# A minibinder for an RloB family protein

Our target is an RloB family protein from Bacteroidota, possibly a single domain of it. The site is a β-strand and the helices flanking it, a largely hydrophobic surface with charged residues around the edge.

Here is the target: MHLNKPYDEIWCVFDRDPATSNKTGHTAQNFNKAIQLAKKEKIEVAYSNQAFEYWLILHFLDHQGGKFPRTEYNTKLNKSLKPFNCKYDGNSSKIVTTELFDVLESKEPKTNKIHRDLAIIRAEKIYNRLDHSNPANEESSTTIFKLVKRLLKDYP

And here is our 65-residue starting binder: MRVRLRMASLIRNLARNRVESVIAEETSGGTPVIVIDFPDFAIPIFDNVDEDALREVIREVRRRR

Co-folded model of the target and the binder:
Amino acid sequence: MHLNKPYDEIWCVFDRDPATSNKTGHTAQNFNKAIQLAKKEKIEVAYSNQAFEYWLILHFLDHQGGKFPRTEYNTKLNKSLKPFNCKYDGNSSKIVTTELFDVLESKEPKTNKIHRDLAIIRAEKIYNRLDHSNPANEESSTTIFKLVKRLLKDYP
Amino acid sequence: MRVRLRMASLIRNLARNRVESVIAEETSGGTPVIVIDFPDFAIPIFDNVDEDALREVIREVRRRR
């Protein structure tokens, strides 16, 4: 039995964000190298390509991967949220409010399935189609579903 | 304003009172990070990741646990 043994389970979270990919050294290469380092260290990565909002969008839109301009994210997300009398402030606070979170965890009327469960299915399906040789070029995709599944498993 | 806050807010909603701490910190190279600690694991969240910042944070998280 080992005393004071550190827990090695770490989940690193970051975005691709191509609008800033060539500023200050945040390039496709930096994104890919960070994922490679995490893999070498046996650390999980929850990334979004292009950005976190893609994870939110997959709750409401059955997007199949491929290109999806980041400039369209806020408009598409808020169009999906309008029937729920909910809004995401993607230009200022960018916070997942309790109200927004309640919508993410609610049931989609047409299917009676939880929006978050649909997002997991959609994100995993996209991820499984990719070869992962160059994650920076694999727009659009997200591995946030892996972290969400981890959190749901141990912390219902 | 930053990606860190978006991700942290999602995680705090999912995990609620199971989070041990949320610590805003900065690497030696100036990279801002939010670390969310649970009893069994940690979630460092970056806005601007690079290999050096990630390596430093991994070492720090492992040392503290």
């Amino acid at each position: 039995m080992h005393l004071n043994k550190p827990y090695d389970e770490i989940w690193c979270v970051f975005d691709r964000d191509p609008a800033t990919s060539n500023k200050t050294g945040h390039t496709a290469q930096n994104f890919n190298k960070a994922i490679q380092l995490a893999k070498k260290e046996k650390i999980e990565v929850a990334y979004s390509n292009q950005a976190f909002e893609y994870w939110l969008i997959l709750h409401f839109l059955d997007h199949q991967g491929g290109k999806f301009p980041r400039t369209e994210y806020n408009t598409k997300l808020n169009k999906s949220l309008k029937p729920f009398n909910c809004k995401y402030d993607g230009n200022s606070s960018k916070i997942v409010t309790t109200e927004l979170f309640d919508v993410l965890e609610s049931k989609e009327p047409k299917t009676n399935k939880i929006h978050r469960d649909l997002a997991i299915i959609r994100a995993e399906k996209i991820y499984n189609r990719l070869d992962h040789s160059n994650p920076a070029n694999e727009e659009s995709s997200t591995t946030i579903f892996k972290l969400v599944k981890r959190l749901l498993k141990d912390y219902p | 304003m930053r990606v860190r806050l978006r991700m942290a807010s999602l995680i705090r909603n999912l995990a609620r009172n199971r989070v041990e701490s949320v610590i805003a910190e900065e690497t030696s190279g100036g990279t801002p990070v939010i670390v969310i600690d649970f009893p069994d694991f940690a979630i460092p969240i970056f806005d601007n990741v690079d290999e050096d910042a990630l390596r430093e944070v991994i070492r720090e998280v492992r040392r503290r646990r």

The binder lays its third strand along the target's strand, Glu9 to Val13, and sets a helix on either side. Every structure and binding change we discuss is a computational prediction, not an observation.

## 1. R6H + I11H + I45Y + R55K

Binder Arg6 forms a salt bridge with target Glu53, while Ile11, Ile45 and Arg55 rest on the target's Leu147, Val13 and Leu37, respectively.

With these mutations, the binder is predicted to bind far less readily. No reliable pose emerges. Losing a charge pair while putting polar histidine against leucine could be responsible, so we keep the starting design as the running best.

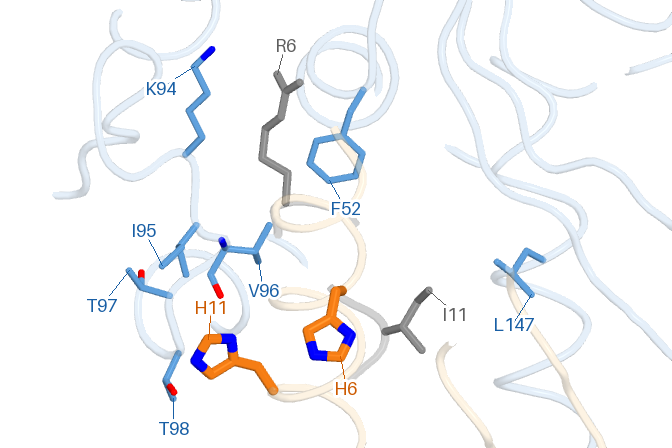
R6H and I11H are laid onto the starting pose near target Phe52, Lys94 and Leu147, with old side chains gray, new ones orange and target residues blue. The close-ups each come from a single predicted structure, whose polar contacts are dashed; only those that persist from model to model count as bonds in the text.

## 2. L10V + R16I + A42N + I45V

Binder Leu10 sits against target Phe52 and Phe101, and Arg16 grazes Phe101. Ala42 pairs with the target's strand, and Ile45 touches its Val13.

Together, the mutations give a predicted affinity that is badly compromised. The pose shifts, Asn42 hydrogen-bonds to target Asp8, and Val10 only brushes Phe101. Valine may be too short for this aromatic patch.

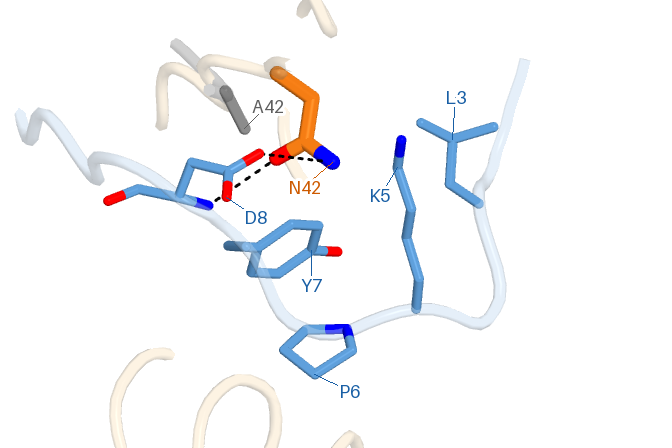
A42N is shown near target Tyr7 and Asp8, with the old binder overlaid on the new pose.

## 3. F41G + I58L

Binder Phe41 lies against target Glu9, Arg150 and Leu151, and Ile58 against target Ile43.

This pair appears, in the model, to have little effect on binding. Glycine gives up the ring's contacts, but the binder moves and gains backbone hydrogen bonds, while Leu58 adds target Leu37 and Glu41. Gains may offset losses, and the running best stays.

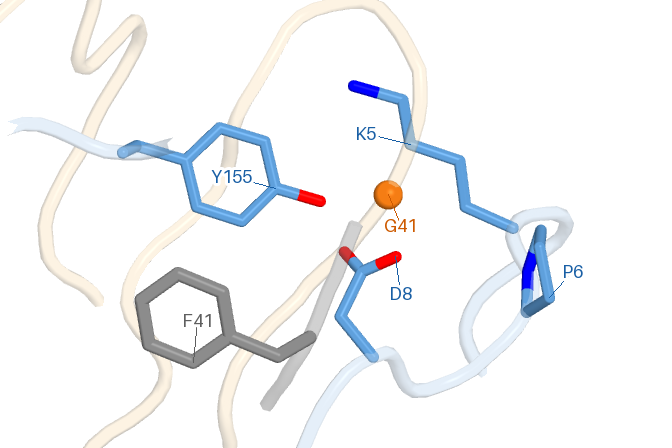
F41G is shown near target Lys5, Pro6 and Asp8, with the old binder overlaid on the new pose.

## 4. R18V + A42W

Binder Arg18 leans on target Tyr155 and hydrogen-bonds to its backbone. Ala42 pairs with target Glu9 and Trp11.

If we engineer in both, the target is expected to find the binder a far looser partner. Val18 has no lasting contact. Trp42 keeps the strand pairing and meets target Tyr7 and Ile10, but the pose shifts and the binder's first helix loses contacts, perhaps the greater cost.

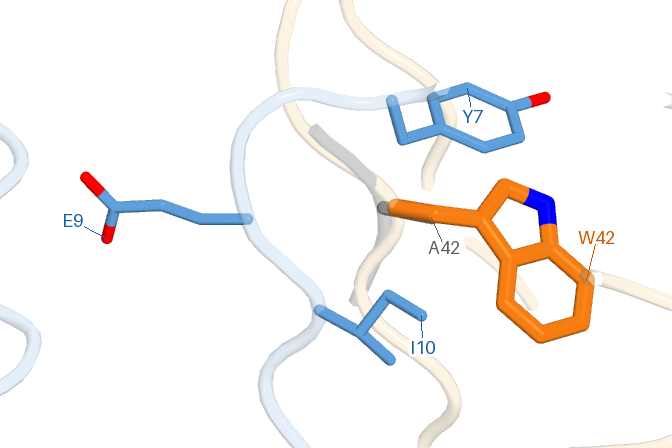
A42W is shown beside target Tyr7, Glu9 and Ile10.

## 5. R18E + P39I

Again we change binder Arg18, which holds target Tyr155, now with Pro39, which only skims that tyrosine.

The computed verdict is an impaired binder. Glu18 still touches Tyr155 but loses the hydrogen bond, and Ile39 makes little contact. Like valine, glutamate has no side-chain donor for a backbone carbonyl, which may contribute to both results.

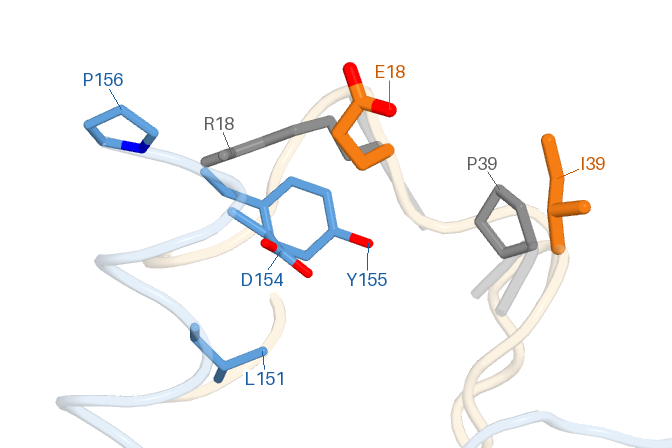
R18E and P39I are shown with target Leu151, Asp154 and Tyr155.

## 6. R6F + D40E + F41Y + A42E

Binder Arg6 pairs with target Glu53. Asp40, Phe41 and Ala42 all lie by target Glu9, the first only loosely.

This mutant is predicted to bind much less readily, and the model cannot place it with confidence. Phenylalanine cannot form the salt bridge, and extra negative charge near target Asp8 and Glu9 may be repelled.

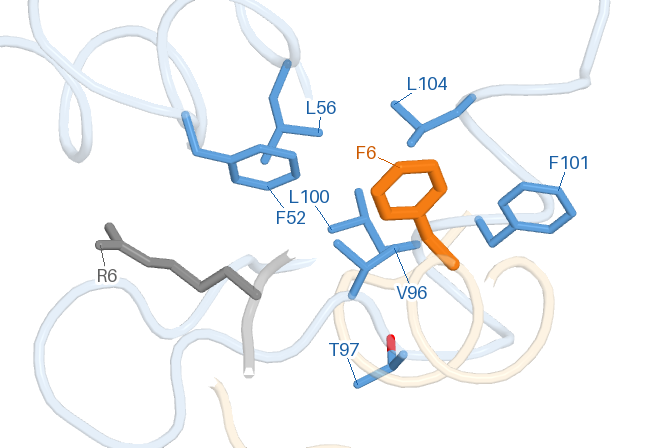
R6F is laid onto the starting pose near target Phe52, Val96 and Phe101.

## 7. F38Y + F41W + F46A + E51D

Binder Phe38 and Phe41 share target Leu151, Phe46 covers target Cys12 and Phe14, and Glu51 lightly touches target Lys33 and Leu37.

The modelled affinity is severely compromised. Trp41 reaches more of the target, but Tyr38 loses target Tyr155, and Ala46 keeps only its backbone bond. Uncovering the hydrophobic patch beneath position 46 is a plausible cause.

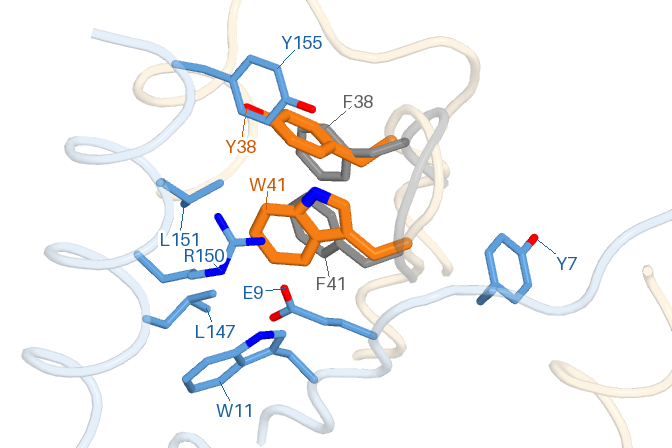
F41W and F38Y are shown with target Trp11, Arg150, Leu151 and Tyr155.

## 8. N13H + I43Y

Binder Asn13 hydrogen-bonds to the backbone of target Val96, and Ile43 nestles against target Trp11 and Leu147.

These mutations appear to impair predicted binding greatly. His13 keeps its bond and adds contacts. Tyr43 hydrogen-bonds to target Arg150 but leaves Leu147, and the binder's Arg6 loses its salt bridge. A compact aliphatic side chain may suit position 43 better.

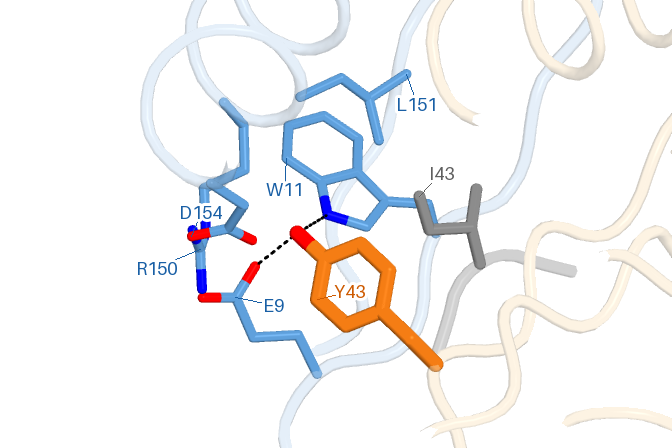
I43Y is shown near target Glu9, Trp11 and Arg150, with the old binder overlaid on the new pose.

## 9. D40V + E51Q + L54E + R62E

Binder Asp40 and Glu51 make only glancing contacts. Leu54 sits among target Cys12, Ala34 and Leu37, and Arg62 forms a salt bridge with target Glu41.

With this set, the target should find the binder a much looser partner, according to the model. There is no dependable pose. We have put a charge on a hydrophobic patch and turned a salt bridge into a likely repulsion, and either could be costly.

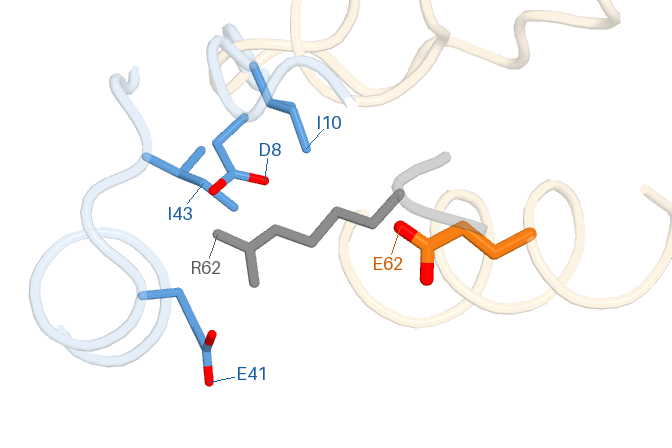
R62E is laid onto the starting pose near target Glu41 and Ile43.

## 10. R6Q + I11K + F46Q + V49I

Binder Arg6 meets target Glu53, Ile11 meets target Leu147, and Phe46 and Val49 share target Phe14.

The predicted verdict is a heavily impaired binder, with no trustworthy pose. Two hydrophobic contacts have turned polar, and the arginine's charge is gone, so several causes are possible.

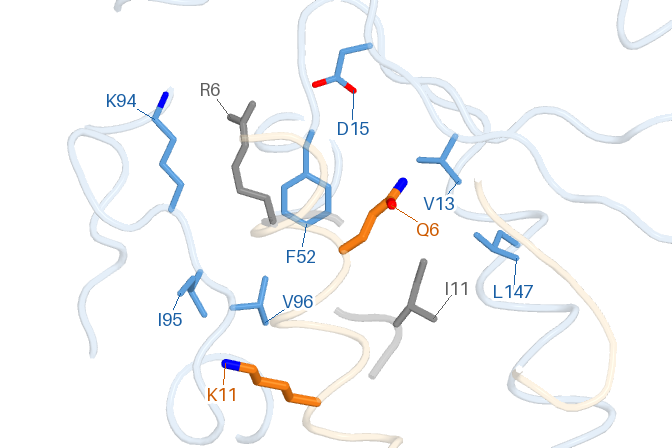
R6Q and I11K are laid onto the starting pose near target Asp15, Phe52 and Leu147.

## 11. M7L + F41H + F46L + R65N

Binder Met7 reaches target Val13, Phe52 and Ile144. Phe41 rests on target Leu151 and Phe46 on target Cys12 and Phe14, while Arg65 has no regular partner.

The model has this mutant binding far less readily. The pose shifts, Leu7 loses Ile144, His41 leaves Leu151, and Leu46 loses Phe14. Since the mutant with Gly41 held level, I suspect position 46 more, though nothing isolates it.

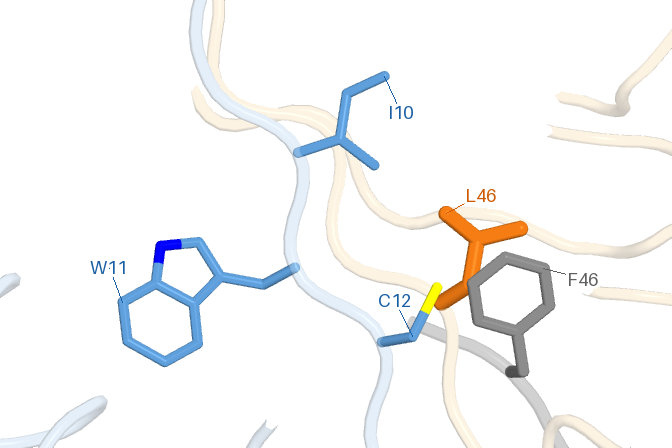
F46L is shown near target Ile10, Trp11 and Cys12, with the old binder overlaid on the new pose.

## 12. M7I + L14F + I45P + L54F

Binder Met7 and Ile45 touch target Val13. Leu14 fits among target Phe101, Val148 and Leu151, and Leu54 lies by target Ala34 and Leu37.

Introduced together, these give a computed affinity that is deeply compromised. The model settles on no convincing pose. The rings may crowd their sites, and proline may distort the pairing strand.

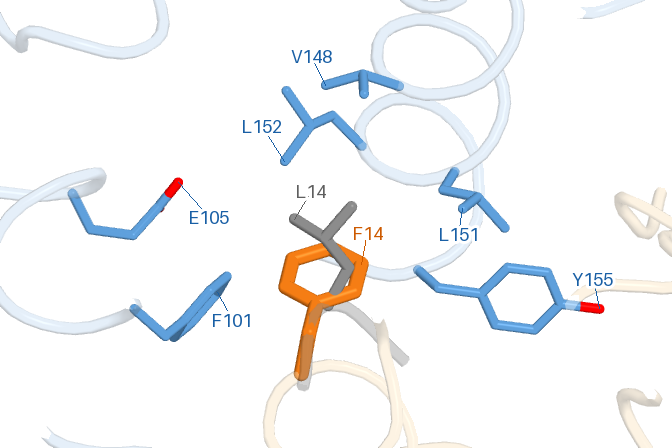
L14F is laid onto the starting pose among target Phe101, Val148 and Leu151.

## 13. P44V + E51P

Binder Pro44 rests on target Ile10 and Cys12, with a backbone bond to Val13. Glu51 just reaches target Lys33 and Leu37.

This pair appears to improve binding in the model. Val44 now bonds to the backbones of both target Trp11 and Val13, and Pro51 meets target Asn30 and Lys33. The binder also engages the target's N-terminus. Valine supplies the backbone NH that proline lacks, probably completing the strand pairing, while proline often suits the start of a helix. We carry both forward as the running best.

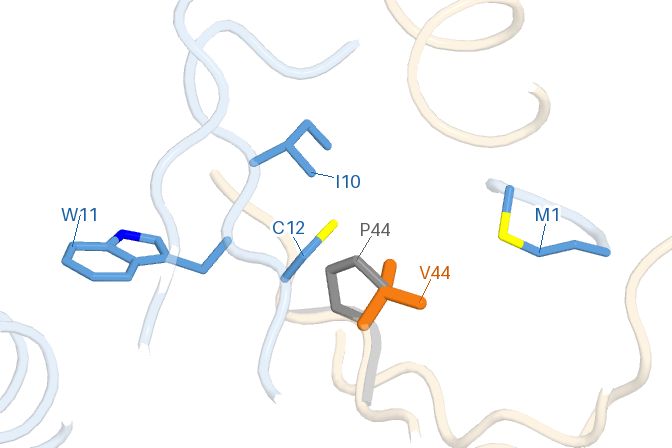
P44V is shown with target Met1, Ile10, Trp11 and Cys12.

## 14. D40N + E60L

In the running best, binder Asp40 skims target Tyr7 and Glu9, and Glu60 lies against target Met1 and Leu3.

If both go in, the target is predicted to find the binder a looser partner. Asn40 gains a backbone bond to target Asp8, Leu60 keeps the same neighbors, and binder Arg64 loses target Pro6. These contacts do not readily explain the decline, and we keep neither mutation.

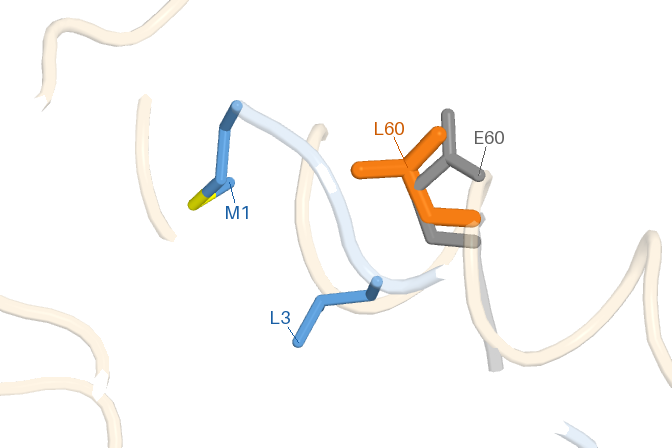
E60L is shown beside target Met1 and Leu3.

## 15. L10F + N13R + D50S + L54M

Binder Leu10 touches target Phe52 and Phe101, and Asn13 bonds to target Val96. Asp50 grazes target Gly25, while Leu54 covers target Cys12, Ala34 and Leu37.

The computed verdict is an improved binder. Phe10 adds target Trp55, Val96, Leu104 and Val148 to its neighbors. Arg13 keeps the backbone bond and adds a hydrogen bond to target Thr98. Met54 also reaches target Ala38, while Ser50 makes little contact. A better-filled pocket at position 10 would fit the poor showing with valine, although the credit is shared. All four join the running best.

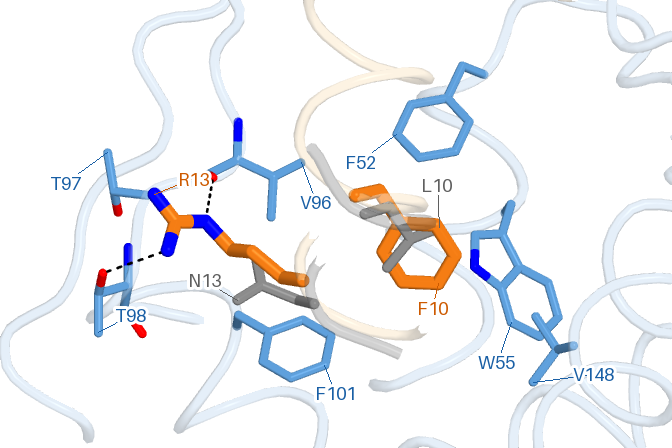
L10F and N13R are shown with target Phe52, Trp55, Val96, Thr98 and Phe101.

## 16. E25H + F38I + N48L + M54L

Binder Glu25 hydrogen-bonds to target His2, and Asn48 to target Asn22 and Gly25. Phe38 rests on target Leu151, and Met54 on the patch around target Ala34.

This mutant is expected to bind less readily. His25 and Leu48 lose regular contact, and Ile38 hardly reaches Leu151. Leu54 keeps all of methionine's partners, so the cost probably lies with the other three. The running best stands.

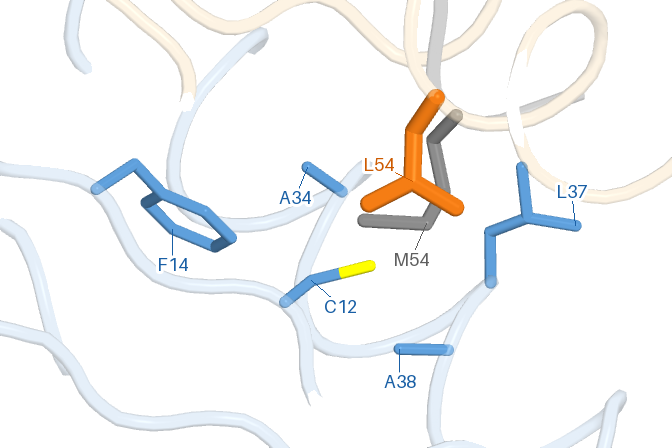
M54L is shown with target Cys12, Ala34, Leu37 and Ala38.

## What this target wants

The best design is mutant 15, carrying L10F + N13R + P44V + D50S + E51P + L54M. It is predicted to bind far better than the start, with a confidently modelled interface.

Here is its sequence: MRVRLRMASFIRRLARNRVESVIAEETSGGTPVIVIDFPDFAIVIFDNVSPDAMREVIREVRRRR

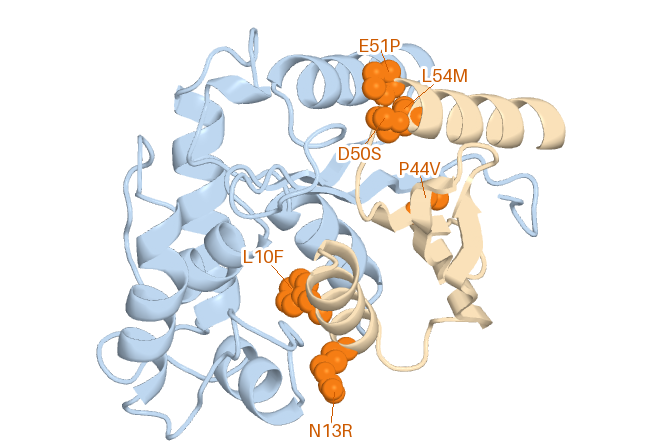
The whole final complex has the target in pale blue, the binder in pale orange and side chains that differ from the start as orange spheres.

Because mutations always came in groups, our lessons about single positions are inferences. The predictions favor backbone pairing from binder positions 42 to 46 along the target's Glu9 to Val13, with small Ala42, aliphatic Ile43, a backbone donor such as Val44, and aromatic Phe46 over target Cys12 and Phe14.

They also favor hydrophobic side chains on both flanks. On one side, binder Phe10 fills the pocket by target Phe52 and Phe101, supported by Met7, Ile11 and Leu14. On the other, methionine or leucine at binder position 54 covers target Ala34 and Leu37. Around the rim, binder arginines at 6 and 62 meet target Glu53 and Glu41, and those at 13 and 18 donate hydrogen bonds. Binder Phe41 looks more negotiable.

The predictions argue against polar or charged residues on the hydrophobic patches, smaller side chains at binder positions 10 and 46, proline within the pairing strand, and giving up the arginines that face the target's acids.